The target is a UPF0033 domain-containing protein from Methanomicrobiales, possibly a single domain of the full protein.

Target sequence: MTKLELNVCGRSCPIPVLETRKKIREMAIGDELLIIVEYPPSKDNIIRFILRERHELCQIQEIDGKYHILIRKNGEINEPKISGFD

Starting minibinder, 92 residues: PNPENLSAAELDEIGERWVEAMKEMVKSGKGPEDRKPFDRFAENYRYLSHRYSDEDLVEALVEELGDDSEEMMRFIKRVIREARKKVEAEEN

Modelled complex:
Amino acid sequence: MTKLELNVCGRSCPIPVLETRKKIREMAIGDELLIIVEYPPSKDNIIRFILRERHELCQIQEIDGKYHILIRKNGEINEPKISGFD
Amino acid sequence: PNPENLSAAELDEIGERWVEAMKEMVKSGKGPEDRKPFDRFAENYRYLSHRYSDEDLVEALVEELGDDSEEMMRFIKRVIREARKKVEAEEN
Repeated sequence: MTKLELNVCGRSCPIPVLETRKKIREMAIGDELLIIVEYPPSKDNIIRFILRERHELCQIQEIDGKYHILIRKNGEINEPKISGFD
Repeated sequence: PNPENLSAAELDEIGERWVEAMKEMVKSGKGPEDRKPFDRFAENYRYLSHRYSDEDLVEALVEELGDDSEEMMRFIKRVIREARKKVEAEEN
């Protein structure tokens, strides 16, 4: 298991989602990726992609106007972080 | 710009122009027959294709257009396929 980071703050569409897709393709199953993004439409597109591909959405935090999205590539099916939106 | 050594700003600008060209073709409904935006699309696709797969490029355009209909998917795929042919022909 490898922990990776991708910061796409300040990048314009469509680059944030393309970079995320590219990084995940390069990862092994079970690797973790922390995505840092500030632009809400890019954040929404990234989350949609993660869920559609059935990667694990481990955590989403907003810190200083930036979204920190932690995912695990095709990991074990865990309880979705939807309950964390309460 | 050098496709193998693009700055972040250059890549961002290329992506923006690429999406804009696609939106123009969608608006006209003509695809590759709309030569001016198609040529601009293909020019920027040349740089993007060194870094991203055609599959990811299709999906990115679906997201930017907000339209995942079968008809739009076929249109996007046709435009990318023709852009790929154009770029490959220029390299050979």

The site on the target included a loop running from Gly10 through Arg11, Ser12 and Cys13 to Pro14. The helix after it offered nonpolar Ile15, Val17 and Leu18 alongside charged Glu19 and Arg21, while another helical stretch supplied Asn45, Arg48, Phe49, Arg52 and Glu53.

Each mutant was made by editing the best binder so far, called the incumbent. Every structure here, and every gain, loss or lack of change in binding, was computed rather than measured.

## Met73→Ile

Swapping Met73 in the binder's fourth helix for isoleucine was predicted to leave binding about the same. Neither side chain kept in contact with the target. Elsewhere, binder Glu64 settled against target Cys13, to no evident benefit.

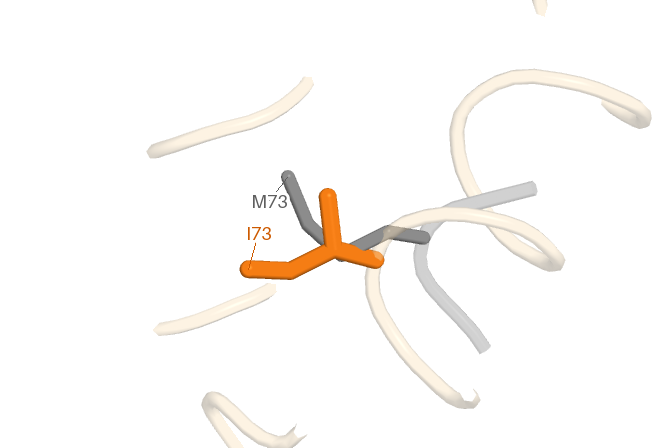
The Met73→Ile edit, with the old side chain in gray and the new in orange; target residues, otherwise blue, are too distant to be drawn. The close-ups each come from a single predicted structure, whose polar contacts are dashed; the text follows the consensus of the predictions, so the two can differ.

## Glu64→Asp

Shortening Glu64 in the binder's third helix to aspartate made little difference to predicted binding. Glutamate had rested against target Pro14, whereas aspartate only grazed target Cys13, suggesting that this particular contact with the proline was dispensable.

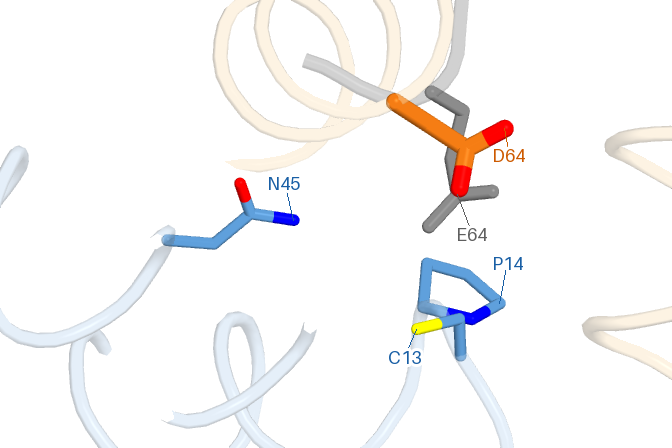
Glu64→Asp beside target Cys13, Pro14 and Asn45.

## Ala8→Gln

The Ala8→Gln edit in the binder's first helix was predicted to be neutral. Both residues lay against target Arg11, and the longer, polar side chain found no additional partner.

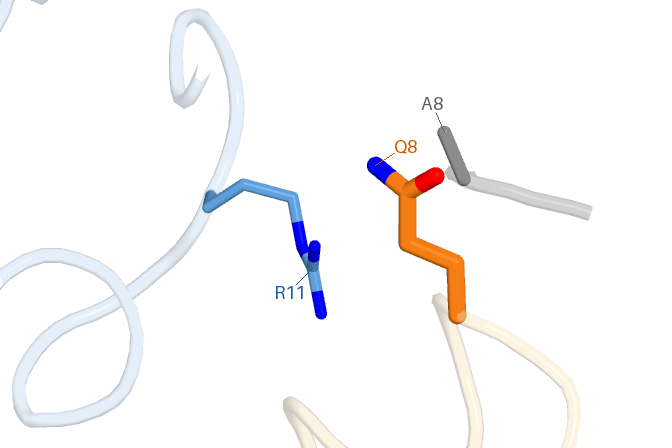
Ala8→Gln with target Arg11.

## Leu11→Lys

Replacing Leu11 in the binder's first helix with lysine was predicted to diminish binding. Leucine had nestled against target Ile15, but lysine only brushed that residue and target Arg11. The likely cost was the loss of a hydrophobic pairing, perhaps compounded by bringing a positive charge near an arginine. New contacts from binder Glu64 to target Cys13 and Asn45 did not make up for it.

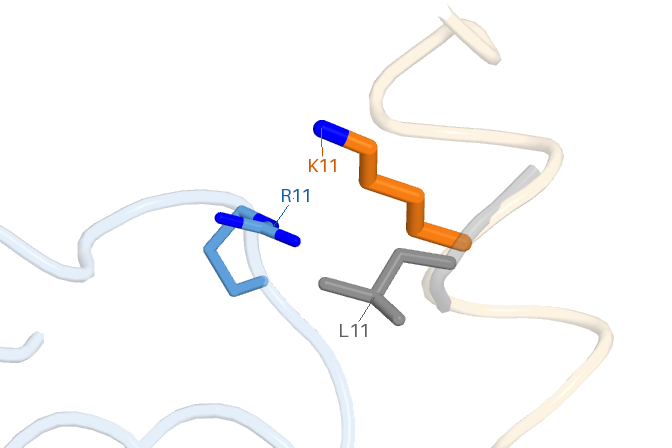
Leu11→Lys near target Arg11, with the old binder superimposed on the new pose.

## Glu63→Ser

With serine in place of Glu63 in the binder's third helix, predicted binding held steady. A salt bridge to target Arg21 gave way to contact with target Asn45. Either the bridge was worth little or the new contact roughly repaid its loss.

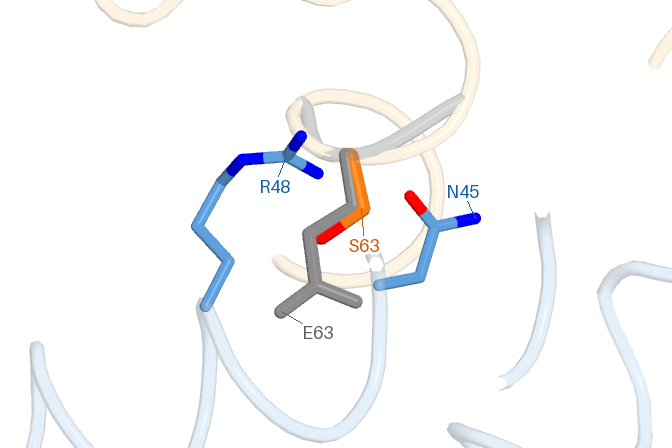
Glu63→Ser with target Asn45 and Arg48, the old binder overlaid on the new pose.

## Glu59→Gln

Removing a charge from the binder's third helix through Glu59→Gln had no appreciable effect on computed binding. Glutamine, similar in size to glutamate, kept the contact with target Arg21. Binder Glu55 lost its salt bridge to target Arg25, apparently at little cost.

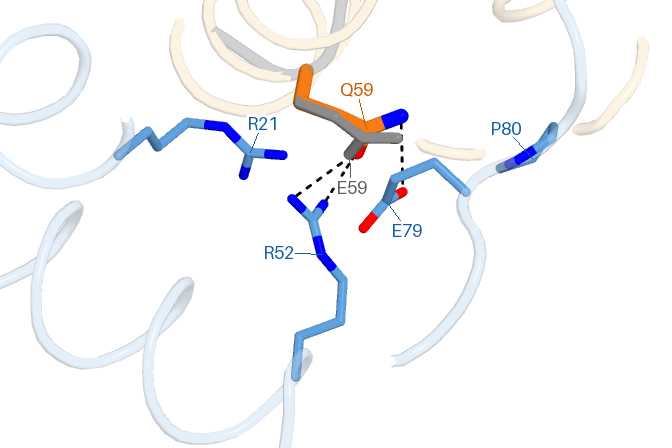
Glu59→Gln among target Arg21, Arg52, Glu79 and Pro80, with the old binder fitted onto the new pose.

## Glu16→Ala

Trimming Glu16 in the binder's first helix to alanine was predicted neither to boost nor to diminish binding. Glutamate had leaned on target Ser12 and hydrogen-bonded to it, while alanine made only glancing contact with target Cys13 and Pro14. Surface hydrogen bonds compete with water, which may explain why this one seemed expendable. The starting design remained the incumbent.

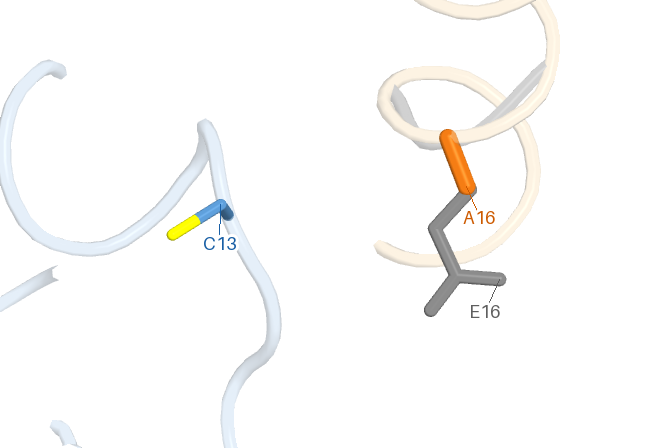
Glu16→Ala near target Cys13, with the old binder aligned to the new pose.

## Glu63→Ala

Alanine in place of binder Glu63 was predicted to boost binding, and this mutant became the incumbent. The salt bridge to target Arg21 disappeared, and Ala63 sat against target Asn45 and formed a backbone hydrogen bond with target Arg48. Its neighbors also engaged: binder Val62 met target Arg52, and binder Glu64 touched target Cys13 and hydrogen-bonded to target Asn45. The bridge from binder Glu55 to target Arg25 was lost.

A small side chain may have let the third helix seat more snugly. Size alone cannot be the explanation, since serine also reached Asn45 without a predicted gain. Alanine's nonpolar surface and stronger preference for helices could have made the difference.

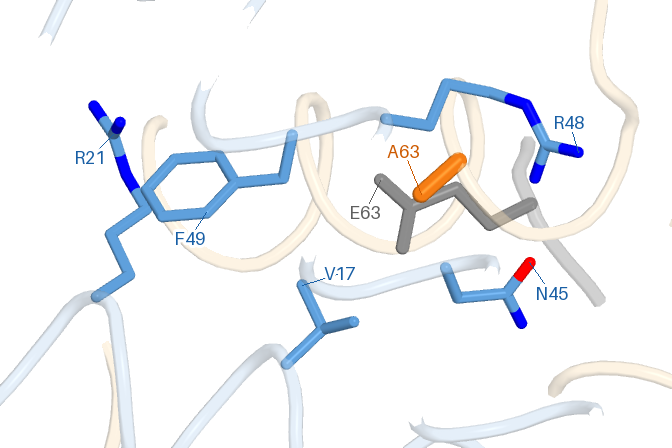
Glu63→Ala surrounded by target Val17, Arg21, Asn45, Arg48 and Phe49.

## Glu55→Asp

On the incumbent carrying Ala63, the third-helix edit Glu55→Asp left predicted binding essentially unchanged. Glutamate now only skimmed target Arg21, and aspartate made similarly faint contact with target Arg21 and Phe85, as befits a peripheral position. Binder Asp68 also lost contact with target Arg52.

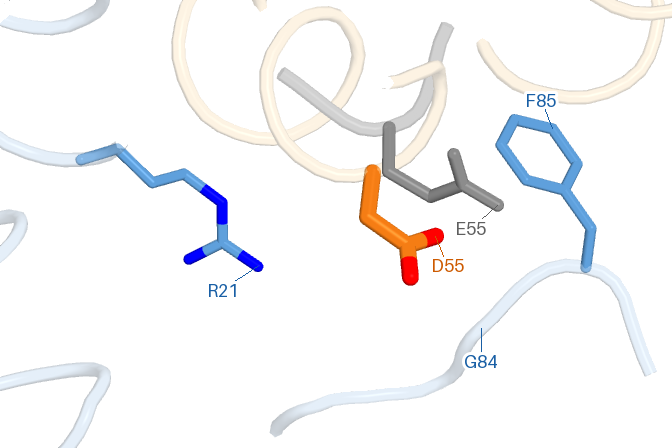
Glu55→Asp with target Arg21, Gly84 and Phe85.

## Ala60→Trp

Putting tryptophan at Ala60 in the binder's third helix was predicted to diminish binding sharply. Alanine had fitted against target Leu18, but tryptophan lay on target Pro14, and the whole binder shifted. Binder Glu59 and Asp68 picked up target Phe49 and Arg48, respectively. In the first helix, however, binder Leu11 left target Ile15, and binder Asp12 lost both its packing and its salt bridge with target Arg11. The bulky ring probably could not fit without displacing other parts of the interface.

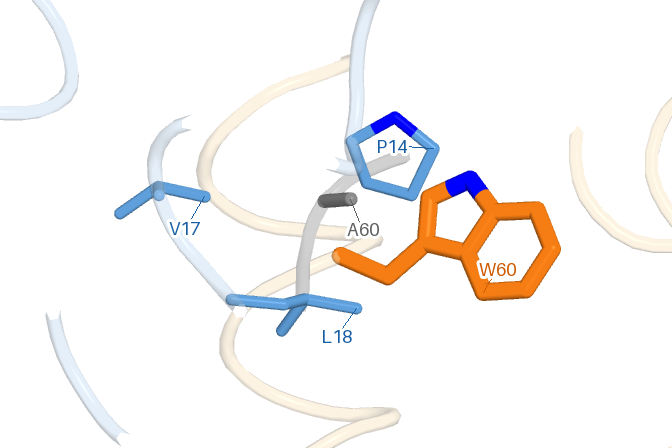
Ala60→Trp next to target Pro14, Val17 and Leu18.

## Glu64→Lys

Reversing the charge of binder Glu64 with lysine was computed to be neutral for binding. Glutamate had touched target Cys13 and Pro14 and hydrogen-bonded to target Asn45, whereas lysine kept only the Cys13 contact. Together with the aspartate mutant, this suggested that neither the charge nor the exact length mattered much here.

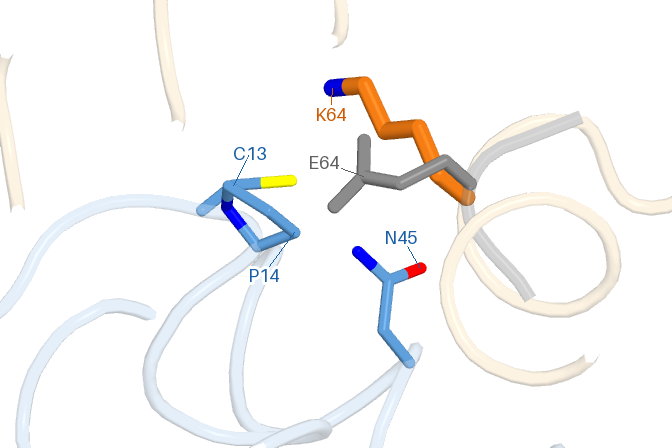
Glu64→Lys alongside target Cys13, Pro14 and Asn45.

## Tyr52→Met

The Tyr52→Met edit, in the loop between the binder's second and third helices, was predicted to diminish binding greatly. Tyrosine had spread across target Leu18, Glu19 and Lys22 and hydrogen-bonded to Glu19. Methionine retained Leu18 and Lys22 but lost Glu19, whose salt bridge to binder Arg51 also vanished amid other contact changes. A flexible, nonpolar chain apparently could not replace a flat ring tipped with a hydroxyl.

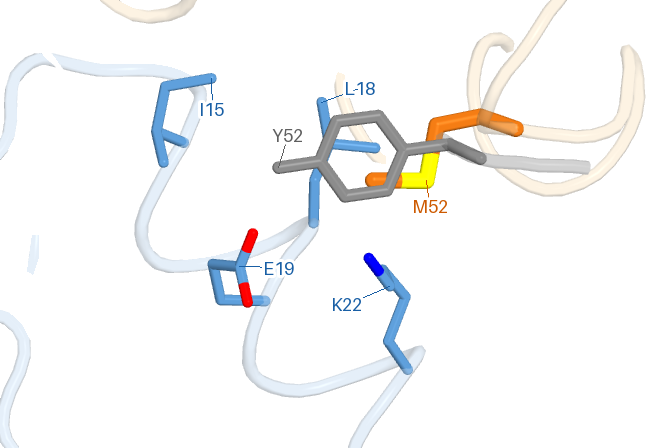
Tyr52→Met facing target Ile15, Leu18, Glu19 and Lys22.

## Asp56→Ala

Changing Asp56 in the binder's third helix to alanine brought a predicted boost in binding, giving a new incumbent with both Ala56 and Ala63. Aspartate had formed salt bridges with target Arg21 and Arg25. Alanine gave these up but stayed against Arg21. Binder Glu59 moved from target Arg21 to Phe49, and binder Arg51 lost both its bridge to target Glu19 and its proximity to the like-charged target Lys22.

Holding a carboxylate at an interface means stripping away some of its water, and the bridges may not have covered that cost. A steadier helix or reduced repulsion could also have contributed.

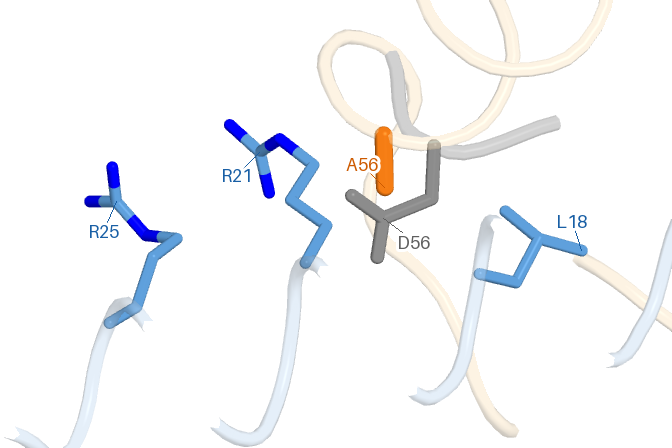
Asp56→Ala with target Leu18, Arg21 and Arg25.

## Lys77→Gln

Glutamine at Lys77, in the binder's fourth helix, scarcely altered predicted binding. Neither residue made a lasting contact with the target, so there was little at the interface to gain or lose.

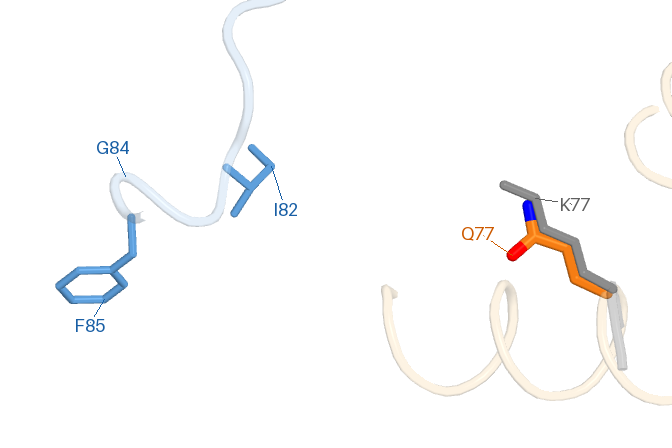
Lys77→Gln shown with target Ile82, Gly84 and Phe85.

## Ala56→Asn

Exchanging binder Ala56 for asparagine was predicted to diminish binding severely. Yet asparagine kept the contact with target Arg21 and added a hydrogen bond to it, while binder Asp12 gained one to the backbone of target Ser12. Binder Arg51 regained its bridge to target Glu19, along with its unfavorable closeness to target Lys22.

These contacts do not readily explain so large a drop. Aspartate and asparagine are both polar and less at home in helices than alanine, which may be why each fared worse than it did.

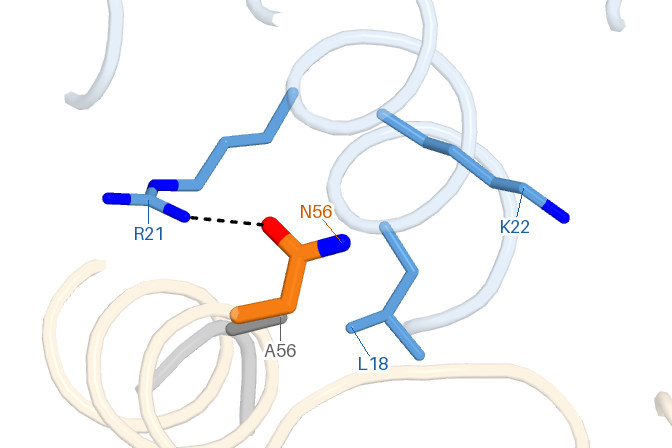
Ala56→Asn beside target Leu18, Arg21 and Lys22.

## Gly66→Pro

In the loop after the binder's third helix, Gly66→Pro diminished predicted binding. Glycine had lightly touched target Arg48, while proline had no stable partner. Farther away, binder Tyr52 stopped packing against target Glu19. Proline's ring may have ruled out a backbone shape that glycine allowed.

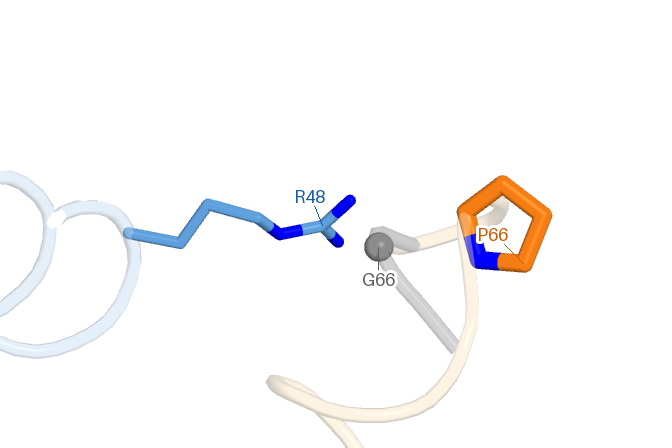
Gly66→Pro near target Arg48.

## Glu71→Ala

For Glu71→Ala in the binder's fourth helix, the prediction was no real change in binding. Neither side chain consistently reached the target, echoing the earlier edits in this helix.

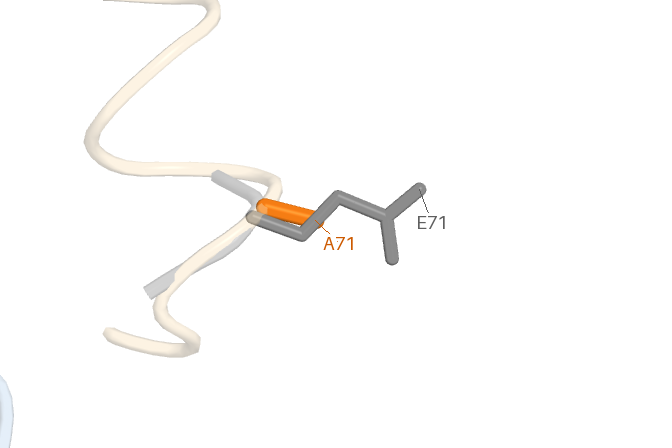
Glu71→Ala, with no target residue near enough to draw.

## Tyr52→Glu

Glutamate in place of binder Tyr52 was predicted to diminish binding by a wide margin. It still touched target Leu18 and made a salt bridge with target Lys22, but it placed a negative charge beside target Glu19, tyrosine's hydrogen-bond partner. That repulsion and the missing ring probably outweighed the new bridge.

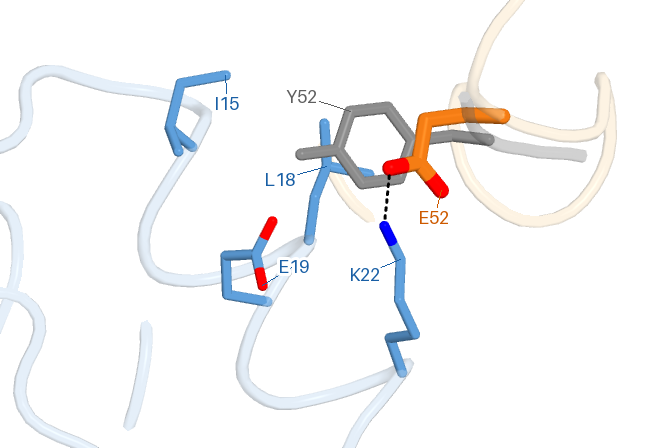
Tyr52→Glu with target Ile15, Leu18, Glu19 and Lys22.

## Tyr52→Lys

The binder edit Tyr52→Lys was predicted to diminish binding steeply. The mutant could not be placed reliably on the target, so what became of tyrosine's contacts with target Leu18 and Glu19 is unknown. A positive charge might seem a natural match for Glu19, but it did not appear to substitute for tyrosine.

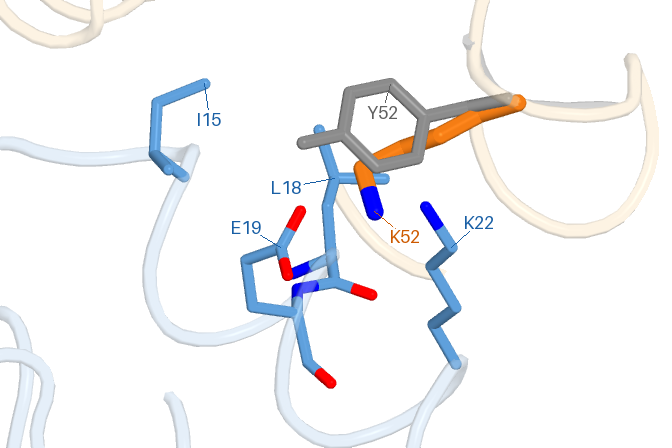
Tyr52→Lys superimposed on the earlier design's pose, with target Ile15, Leu18, Glu19 and Lys22.

## The resulting design and its lessons

The best design carried Asp56→Ala and Glu63→Ala. It was predicted to bind far better than the starting design, and its interface was modelled with confidence.

Final sequence: PNPENLSAAELDEIGERWVEAMKEMVKSGKGPEDRKPFDRFAENYRYLSHRYSDEALVEALVAELGDDSEEMMRFIKRVIREARKKVEAEEN

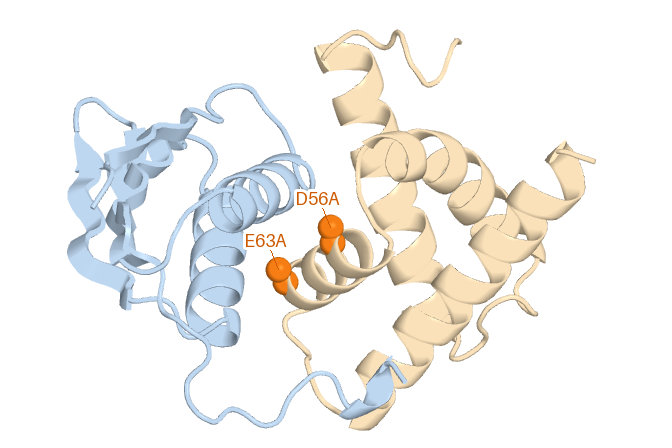
The whole final complex, with the target in pale blue, the binder in pale orange and the side chains changed from the start, Ala56 and Ala63, as orange spheres.

The predictions favor a binder that covers the target's nonpolar patch. Binder Leu11 met target Ile15, binder Trp18 and Val19 met target Pro14, and binder Leu57 and Ala60 met target Leu18, though Trp18, Val19 and Leu57 were never edited. Tyrosine is strongly favored at binder position 52, where it both covered target Leu18 and hydrogen-bonded to target Glu19.

Along the binder's third helix, the predictions favor small, nonpolar, helix-friendly side chains: alanine at 56, 60 and 63, even at the price of salt bridges to target Arg21 and Arg25. Binder positions 8, 16, 55, 59, 64, 71, 73 and 77 tolerated the edits tried. The predictions argue against lysine at 11, methionine or a charged residue at 52, asparagine at 56, a bulky ring at 60 and proline at 66.